# Fitting a helical minibinder to a transcriptional repressor

How do you cover an oily patch of protein while satisfying the charges around it? This site on a transcriptional repressor mixes aliphatic and aromatic side chains with aspartates, glutamate and arginines. A binder has to match the shape of the nonpolar surface and make up for any water it strips from the charged groups.

Target sequence: MEKFGPWFKALRESKKMTVDELSNISDVSIDYITEMEEEERFLIEPEAFRKLASALEMDFVDLISKASFLAKREDRPLYVKKLGLTTVKIRSALPFMTPDERDKWYDDNSDLPEVKNYRRALAEANIYIHEMEQQKNATTA

The starting design is a minibinder of 75 residues in three helices: SSEIERAIRAALAAILNFRDNPSPDPEERKREFEEIKEALRSILRRIADDPELDDRIEAVIALMQRLYEVYERLQ

Predicted structure:
């Protein structure tokens, strides 16, 4: 299986850049670049990836998508408090959790308006999926 | 913003449905994986240039990682 760190290192070296040079051009720290190249687990930070993509003359969406798909992690830190308690941020953090962590968080926070709104929004999303499936069937019919 | 939130919710629901109702055919699972992947990339392209939406980008990243985990378990 391809890993992001070695792939990113090869990309940087193909551009004839040292980590120090890439750090200077991108304004991303040496520590962040080194961690990303050498560790199996690192935080994907959008602003850092914009700067790295610009410095490497690469499409941001391609770069950050590659990192997102190649960083295989089963256990991820819980970032709910850091992300704030907006409905969108809460729902966005929950897929990052294990199923057990997600279920426990929802149960522990069931009184929050954001959690009630999210559960309602999830039910609406299931209806939306049904409609998309009906549209697919109608198209083939 | 509201349209992006609906797109993120739809992608999450699609991932959960893919997890819970996988096709037994590996080629159908690959096709569905690629469809959800492209939906997530489309969301990213719509918000990529707006730093005020970085929390939504982080949400899409989390969904991409979740999608990949689901797909790998089904293989």
């Amino acid at each position: 299986m391809e890993k992001f760190g070695p792939w990113f290192k090869a990309l940087r070296e193909s551009k004839k850049m040292t980590v120090d040079e890439l750090s200077n051009i991108s304004d991303v720290s040496i520590d962040y670049i080194t961690e990303m190249e050498e560790e199996e687990r690192f935080l994907i930070e959008p602003e850092a990836f914009r700067k790295l993509a610009s410095a490497l003359e690469m499409d941001f969406v391609d770069l950050i998508s590659k990192a997102s798909f190649l960083a295989k992690r089963e256990d991820r830190p819980l970032y709910v408090k850091k992300l704030g308690l907006t409905t969108v941020k809460i729902r966005s953090a929950l897929p990052f959790m294990t199923p057990d962590e997600r279920d426990k968080w929802y149960d522990d926070n069931s009184d929050l308006p954001e959690v009630k709104n999210y559960r309602r929004a999830l039910a609406e999303a299931n209806i939306y999926i049904h409609e998309m499936e009906q549209q697919k069937n109608a198209t083939t019919a | 913003s509201s349209e992006i939130e609906r797109a993120i919710r739809a992608a999450l629901a699609a991932i959960l449905n893919f997890r819970d109702n996988p096709s037994p055919d590996p080629e159908e699972r690959k096709r569905e994986f690629e469809e959800i992947k492209e939906a997530l990339r489309s969301i990213l392209r719509r918000i990529a240039d707006d730093p005020e939406l970085d929390d939504r980008i982080e949400a899409v990243i989390a969904l991409m990682q979740r999608l990949y985990e689901v797909y790998e378990r089904l293989q």

Nothing here has been assayed: the structures and all effects on binding are a model's predictions. Each candidate is made from the best design so far, called the baseline, and compared with it. Mutations always refer to the binder.

## Helices 1 and 3

In which direction do A10E and I61V together push binding?

Result: Nowhere; predicted binding stays about level, and the baseline stands. On binder helix 1, Ala10 rests against target Tyr128, whereas glutamate finds no steady partner. On helix 3, valine is a carbon smaller than Ile61 but still meets target Ile44 and Ile64, which may explain the tolerance. The binder shifts, and its Glu69 pairs with target Arg73.

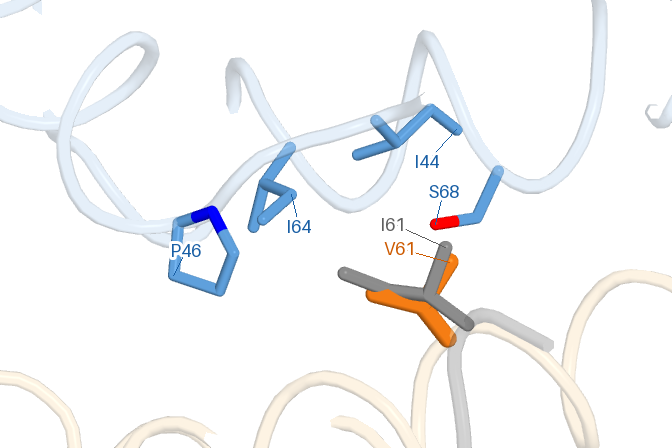
I61V beside target Ile44, Pro46, Ile64 and Ser68, with the old side chain gray, the new one orange and target residues blue. Dashes in these pictures mark polar contacts in a single prediction; some don't hold up in repeat predictions, and the text doesn't count them.

What verdict describes the binding consequence of L12M?

Result: None, as predicted, so leucine stays. Leu12 on binder helix 1 has no steady contact, and the more flexible methionine only grazes target Ser92 and Tyr118. Binder Glu69 again pairs with target Arg73, without evident benefit.

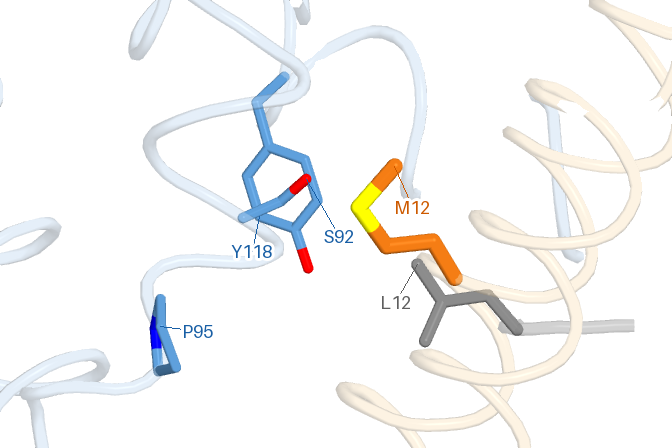
L12M with target Ser92, Pro95 and Tyr118.

Is D54Y with Q65I a gain or a loss for binding?

Result: Seemingly a loss in the model, and both are dropped. On binder helix 3, Asp54 lies against target Pro46 and forms a salt bridge with Arg50, despite the like charge of nearby Glu47. Tyrosine merely brushes all three. Binder Gln65 touches target Ser68 and Phe96, while isoleucine keeps only Ser68. The missing salt bridge is a plausible cause, though the two mutations cannot be separated.

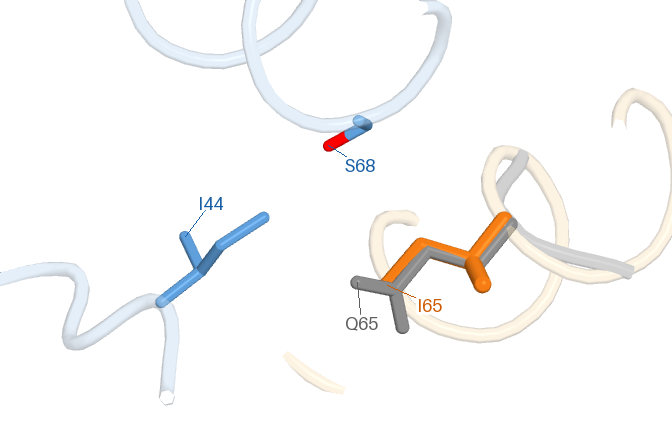
Q65I near target Ile44 and Ser68, with the old binder laid onto the new pose.

## Helix 2 and target Val61

If L44A and R45Y are made, does binding suffer?

Result: No, it is predicted to hold steady, and the baseline is unchanged. Alanine keeps binder Leu44's contact with target Val61. Binder Arg45 forms salt bridges with target Asp59 and Asp62; tyrosine gives these up but hydrogen-bonds to Asp59 and still covers Val61, perhaps an even trade.

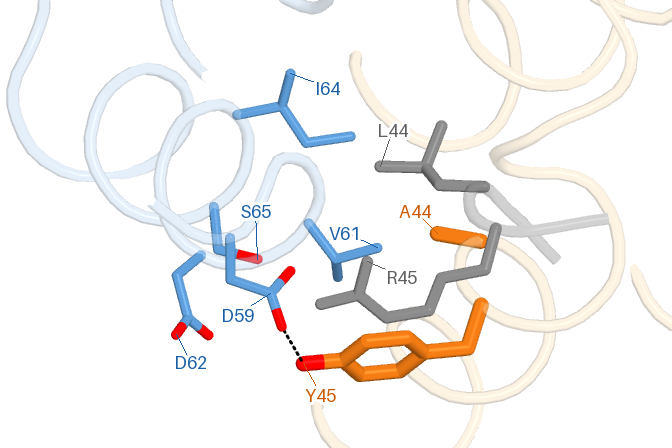
R45Y and L44A facing target Asp59, Val61, Asp62, Ile64 and Ser65.

## Along helix 3 and its flanks

Which way does Q65F move binding?

Result: Predicted binding stays put, so glutamine remains. The new ring keeps target Ser68 and exchanges Phe96 for Ile44 and Tyr79. The shifted binder also gains a salt bridge from its Glu72 to target Arg73. Extra contacts do not automatically make a better design.

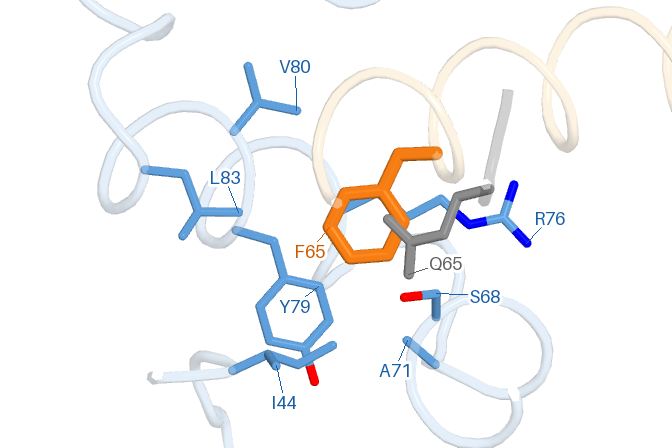
Q65F among target residues including Ile44, Ser68 and Tyr79.

What effect do R56I and E72D have on binding?

Result: None is predicted, and neither is kept. Binder Arg56 and Glu72 have no steady target partners in the baseline. Their replacements only skim target Tyr118 and Met1, respectively, probably burying too little surface to matter.

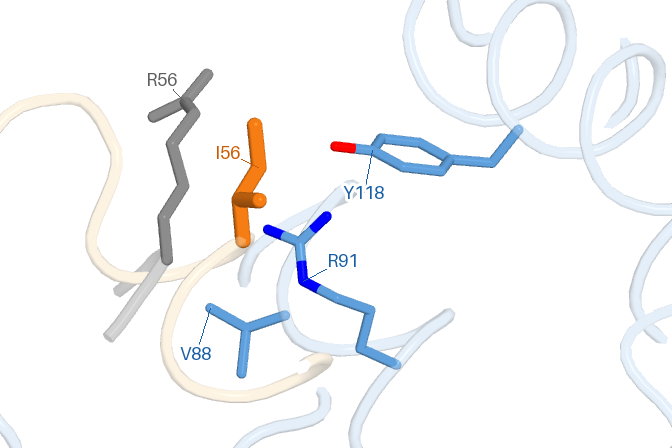
R56I with target Val88, Arg91 and Tyr118.

Would you call Y68Q a gain or a loss?

Result: Seemingly a gain, and a large one in predicted binding; this becomes the baseline. Binder Tyr68 lies against target Phe69 and Lys72. Glutamine keeps only Phe69, and the binder resettles so that its Leu67 reaches that ring too. The bulky tyrosine may have been obstructing a better fit around this aromatic side chain.

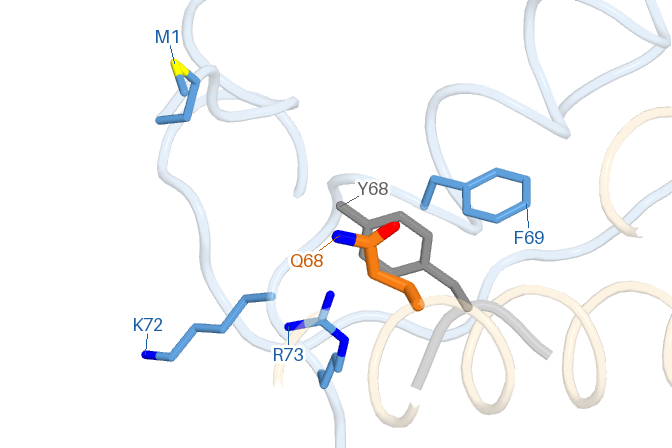
Y68Q with target Met1, Phe69, Lys72 and Arg73.

Does binding suffer if R19I and L63F are added?

Result: Yes, it is predicted to suffer, and the pair is discarded. Neither binder position has a steady contact beforehand. Now Ile19 on helix 1 meets target Pro95, and Phe63 on helix 3 meets target Arg91. However, binder Phe33 and Leu67 both leave target Phe69, suggesting that the new contacts come at the expense of more useful nonpolar packing.

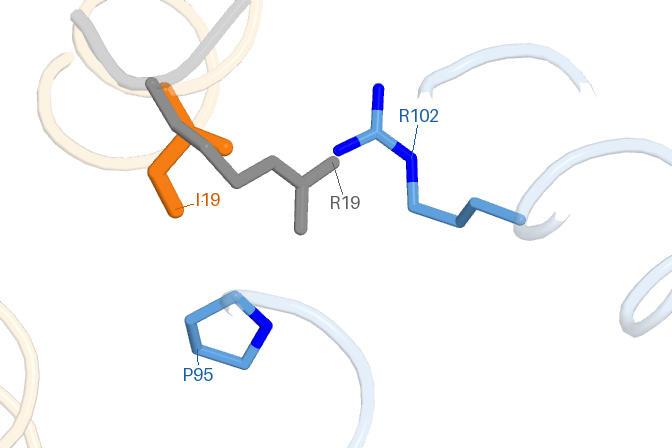
R19I near target Pro95 and Arg102, with the old binder overlaid on the new pose.

In which direction does E58S push binding?

Result: Nowhere much, by prediction, and the baseline holds. Binder Glu58 leans on target Pro46, which the shorter serine hardly reaches. Elsewhere, binder Arg41 gains a hydrogen bond to target Ser65. The glutamate contact appears either minor or easily offset.

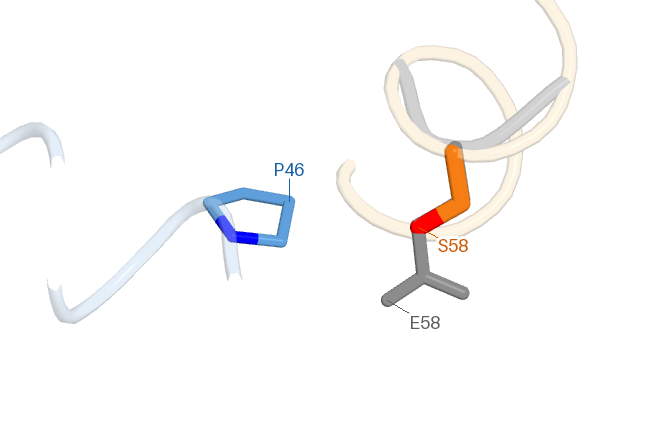
E58S beside target Pro46, with the old binder overlaid on the new pose.

What verdict sums up D55N with I61F?

Result: Decline, a steep one in predicted binding, so neither is carried forward. Binder position 55 has no steady contact either way. At binder position 61, phenylalanine keeps target Ile44 but trades Ile64 for Ala67 and Ser68, while binder Leu67 loses target Phe69. Since valine was tolerated here in an earlier pair, the ring may simply be too large, although D55N could contribute.

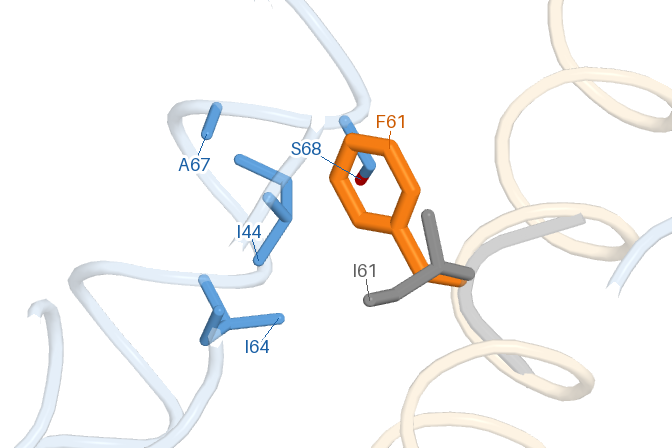
I61F with target Ile44, Ile64, Ala67 and Ser68, the old binder superimposed on the new pose.

Is R56E a gain or a loss for binding?

Result: A predicted loss, so arginine stays. Binder Arg56 has no steady partner, while glutamate forms a salt bridge with target Lys82. Yet the pose shifts, and binder Ile57 loses target Phe60. Isoleucine was tolerated at position 56, so the trouble may be the negative charge drawing the helix out of place, rather than the absence of arginine.

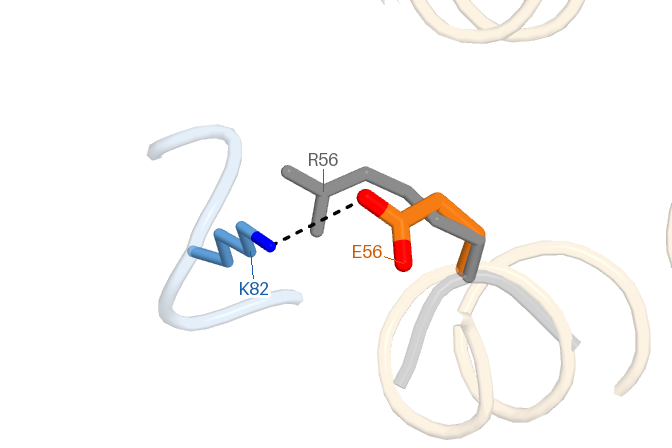
R56E and target Lys82, with the old binder laid onto the new pose.

## Binder positions 12 and 66

If L12H and R66E are made, does binding suffer?

Result: No, modelled binding holds steady, and the baseline is retained. Binder position 12 makes no steady contact as leucine or histidine. Arg66 on binder helix 3 also lacks one in this baseline, and glutamate only brushes target Arg73 despite their opposite charges.

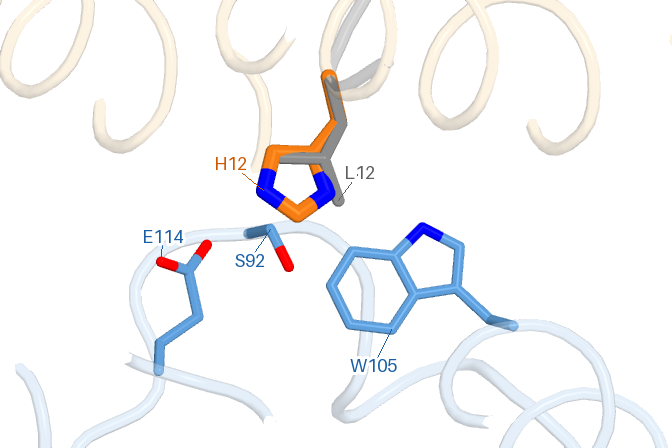
L12H with target Ser92, Trp105 and Glu114, the old binder superimposed on the new pose.

Which way do L12K and R66D push binding?

Result: Upward in the prediction, and both join the baseline. Binder Lys12, like the leucine before it, has no steady partner, but Asp66 forms a salt bridge with target Arg73 where arginine made no contact. In the shifted pose, the backbone of binder Ala62 hydrogen-bonds to that same Arg73, and binder Arg19 and Val70 reach target Phe96. The shorter aspartate may place its charge better than glutamate does, though neither mutation is tested alone.

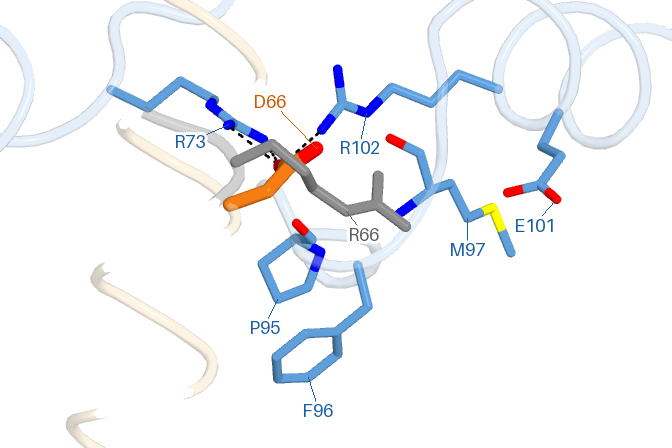
R66D among target residues including Arg73, Pro95 and Phe96.

## Around target Pro46, Phe60 and Val61

What is the binding consequence of L44W?

Result: Decline, predicted to be severe, and leucine is retained. Leu44 on binder helix 2 sits against target Val61. With tryptophan, the binder cannot be placed reliably, so there are no new contacts to interpret. Alanine was tolerated in an earlier pair, which suggests a limit on size.

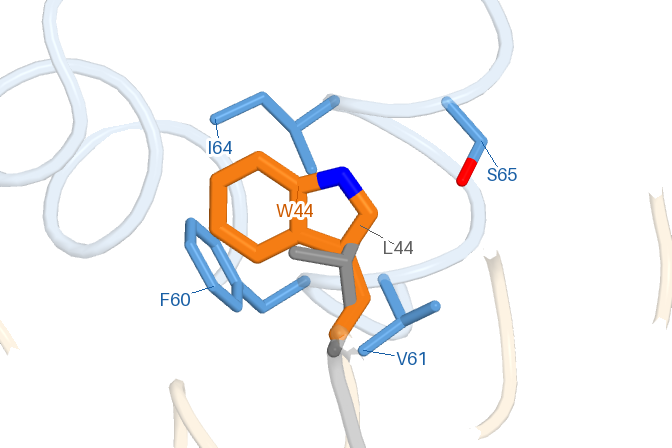
L44W laid onto the earlier design's pose, beside target Phe60, Val61, Ile64 and Ser65.

Does I57D count as a gain or a loss?

Result: Seemingly a heavy loss of predicted binding, and it is rejected. Ile57 on binder helix 3 touches both Pro46 and Phe60 of the target; aspartate keeps only Pro46. The backbone hydrogen bond from binder Ala48 to target Arg50 also goes, as do the contacts of binder Phe33 with target Phe69 and binder Arg19 with target Phe96. Burying a carboxylate against nonpolar surface is costly, which probably unsettles the wider interface.

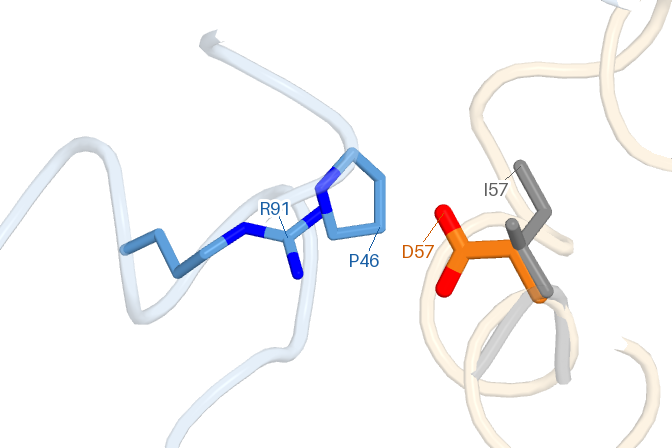
I57D near target Pro46 and Arg91, with the old binder overlaid on the new pose.

Would binding suffer with I57N and Q65E?

Result: Yes, badly, according to the model, so the baseline stands. Asparagine at binder position 57 also loses target Phe60, and binder Ala48 again loses its bond to target Arg50. Binder Gln65 now lies against target Ser68 and Arg73; glutamate keeps both and adds salt bridges to target Arg73 and Arg76. These do not rescue the pair, hinting that even a neutral polar group is a poor substitute for Ile57.

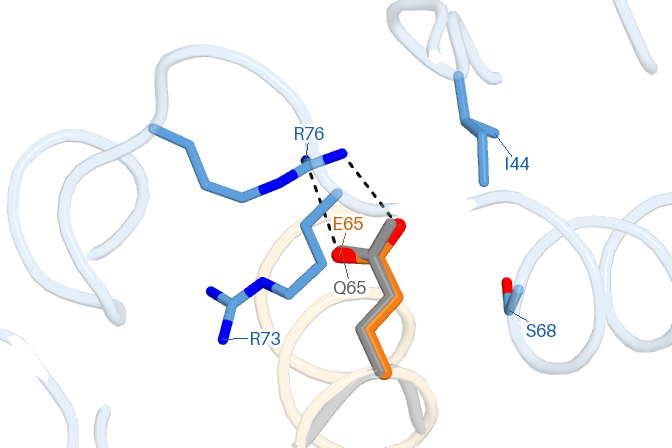
Q65E with target Ile44, Ser68, Arg73 and Arg76, the old binder superimposed on the new pose.

In which direction do I57P and V70Y push binding?

Result: Downward, as computed, and neither is kept. Proline retains target Pro46 but loses Phe60, and both Ala48 and Asp54 of the binder lose their bonds to target Arg50. At binder position 70, tyrosine meets target Pro99 instead of Phe96. Proline lacks isoleucine's reach and can distort a helix, making it a likely culprit, but V70Y may share the blame.

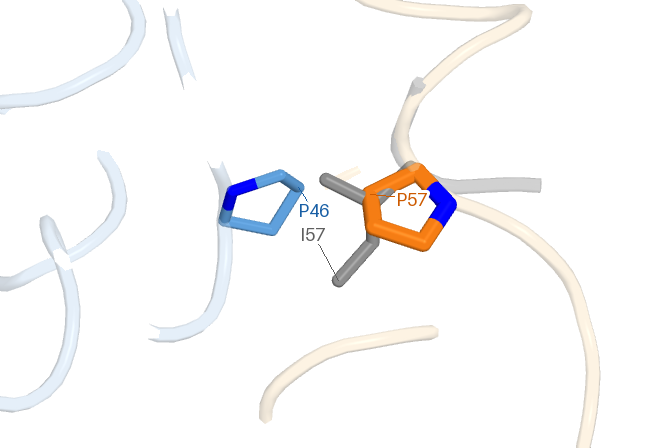
I57P beside target Pro46, with the old binder laid onto the new pose.

## Helix 2 and target Phe69

What verdict captures the effect of K37T on binding?

Result: None, in the prediction, so lysine stays. Both Lys37 and the threonine replacing it on the binder lie against target Phe69, so this contact seems not to need a charge. Binder Glu58 gains a salt bridge to target Lys82, while binder Arg19 and Val70 leave target Phe96, with little net effect.

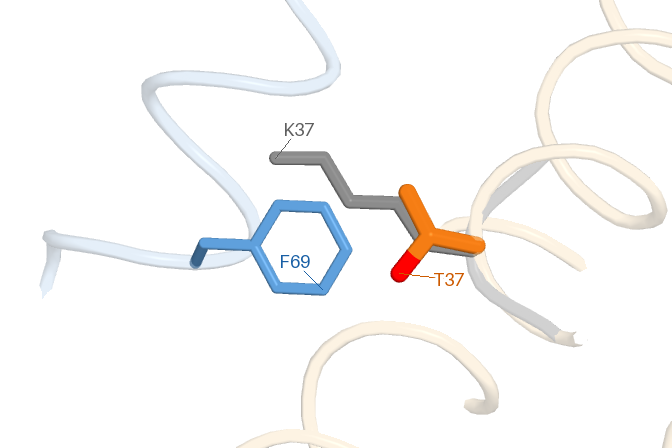
K37T beside target Phe69, with the old binder overlaid on the new pose.

## The whole interface

The best design carries L12K, R66D and Y68Q. It is predicted to bind far better than the starting design, and its interface is modelled with confidence.

Final sequence: SSEIERAIRAAKAAILNFRDNPSPDPEERKREFEEIKEALRSILRRIADDPELDDRIEAVIALMQDLQEVYERLQ

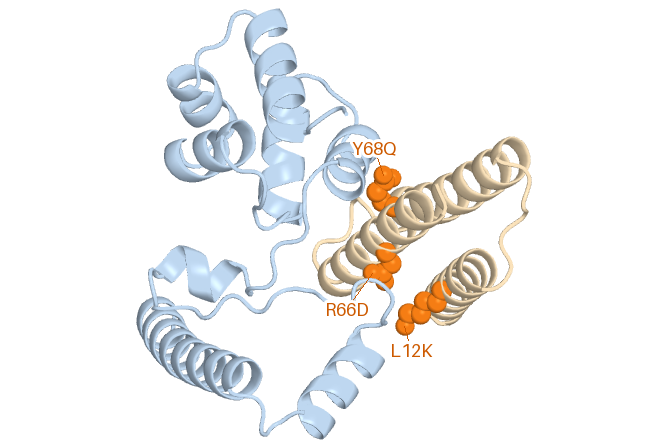
The final complex, with the target pale blue, the binder pale orange and side chains that differ from the start as orange spheres.

The predictions favor a nonpolar center built from medium-sized side chains. Binder Ile57 covers target Pro46 and Phe60, binder Ile61 meets target Ile44 and Ile64, and binder Leu44 rests on target Val61. Target Phe69 is surrounded by binder Phe33, Lys37, Met64, Leu67 and Gln68, with glutamine strongly preferred to tyrosine at that last position.

Around this center, they favor well-placed opposite charges: binder Arg41 and Arg45 by the target's Asp59 and Asp62 patch, binder Asp54 against target Arg50, and binder Asp66, introduced together with Lys12, against target Arg73. There is some latitude, since candidates with threonine at binder position 37, tyrosine at 45 or serine at 58 hold steady.

The predictions argue against polar residues or proline at binder position 57, large rings at 44 and probably 61, and glutamate at 56. Above all, they disfavor picking up peripheral contacts at the price of the packing on target Phe60 and Phe69.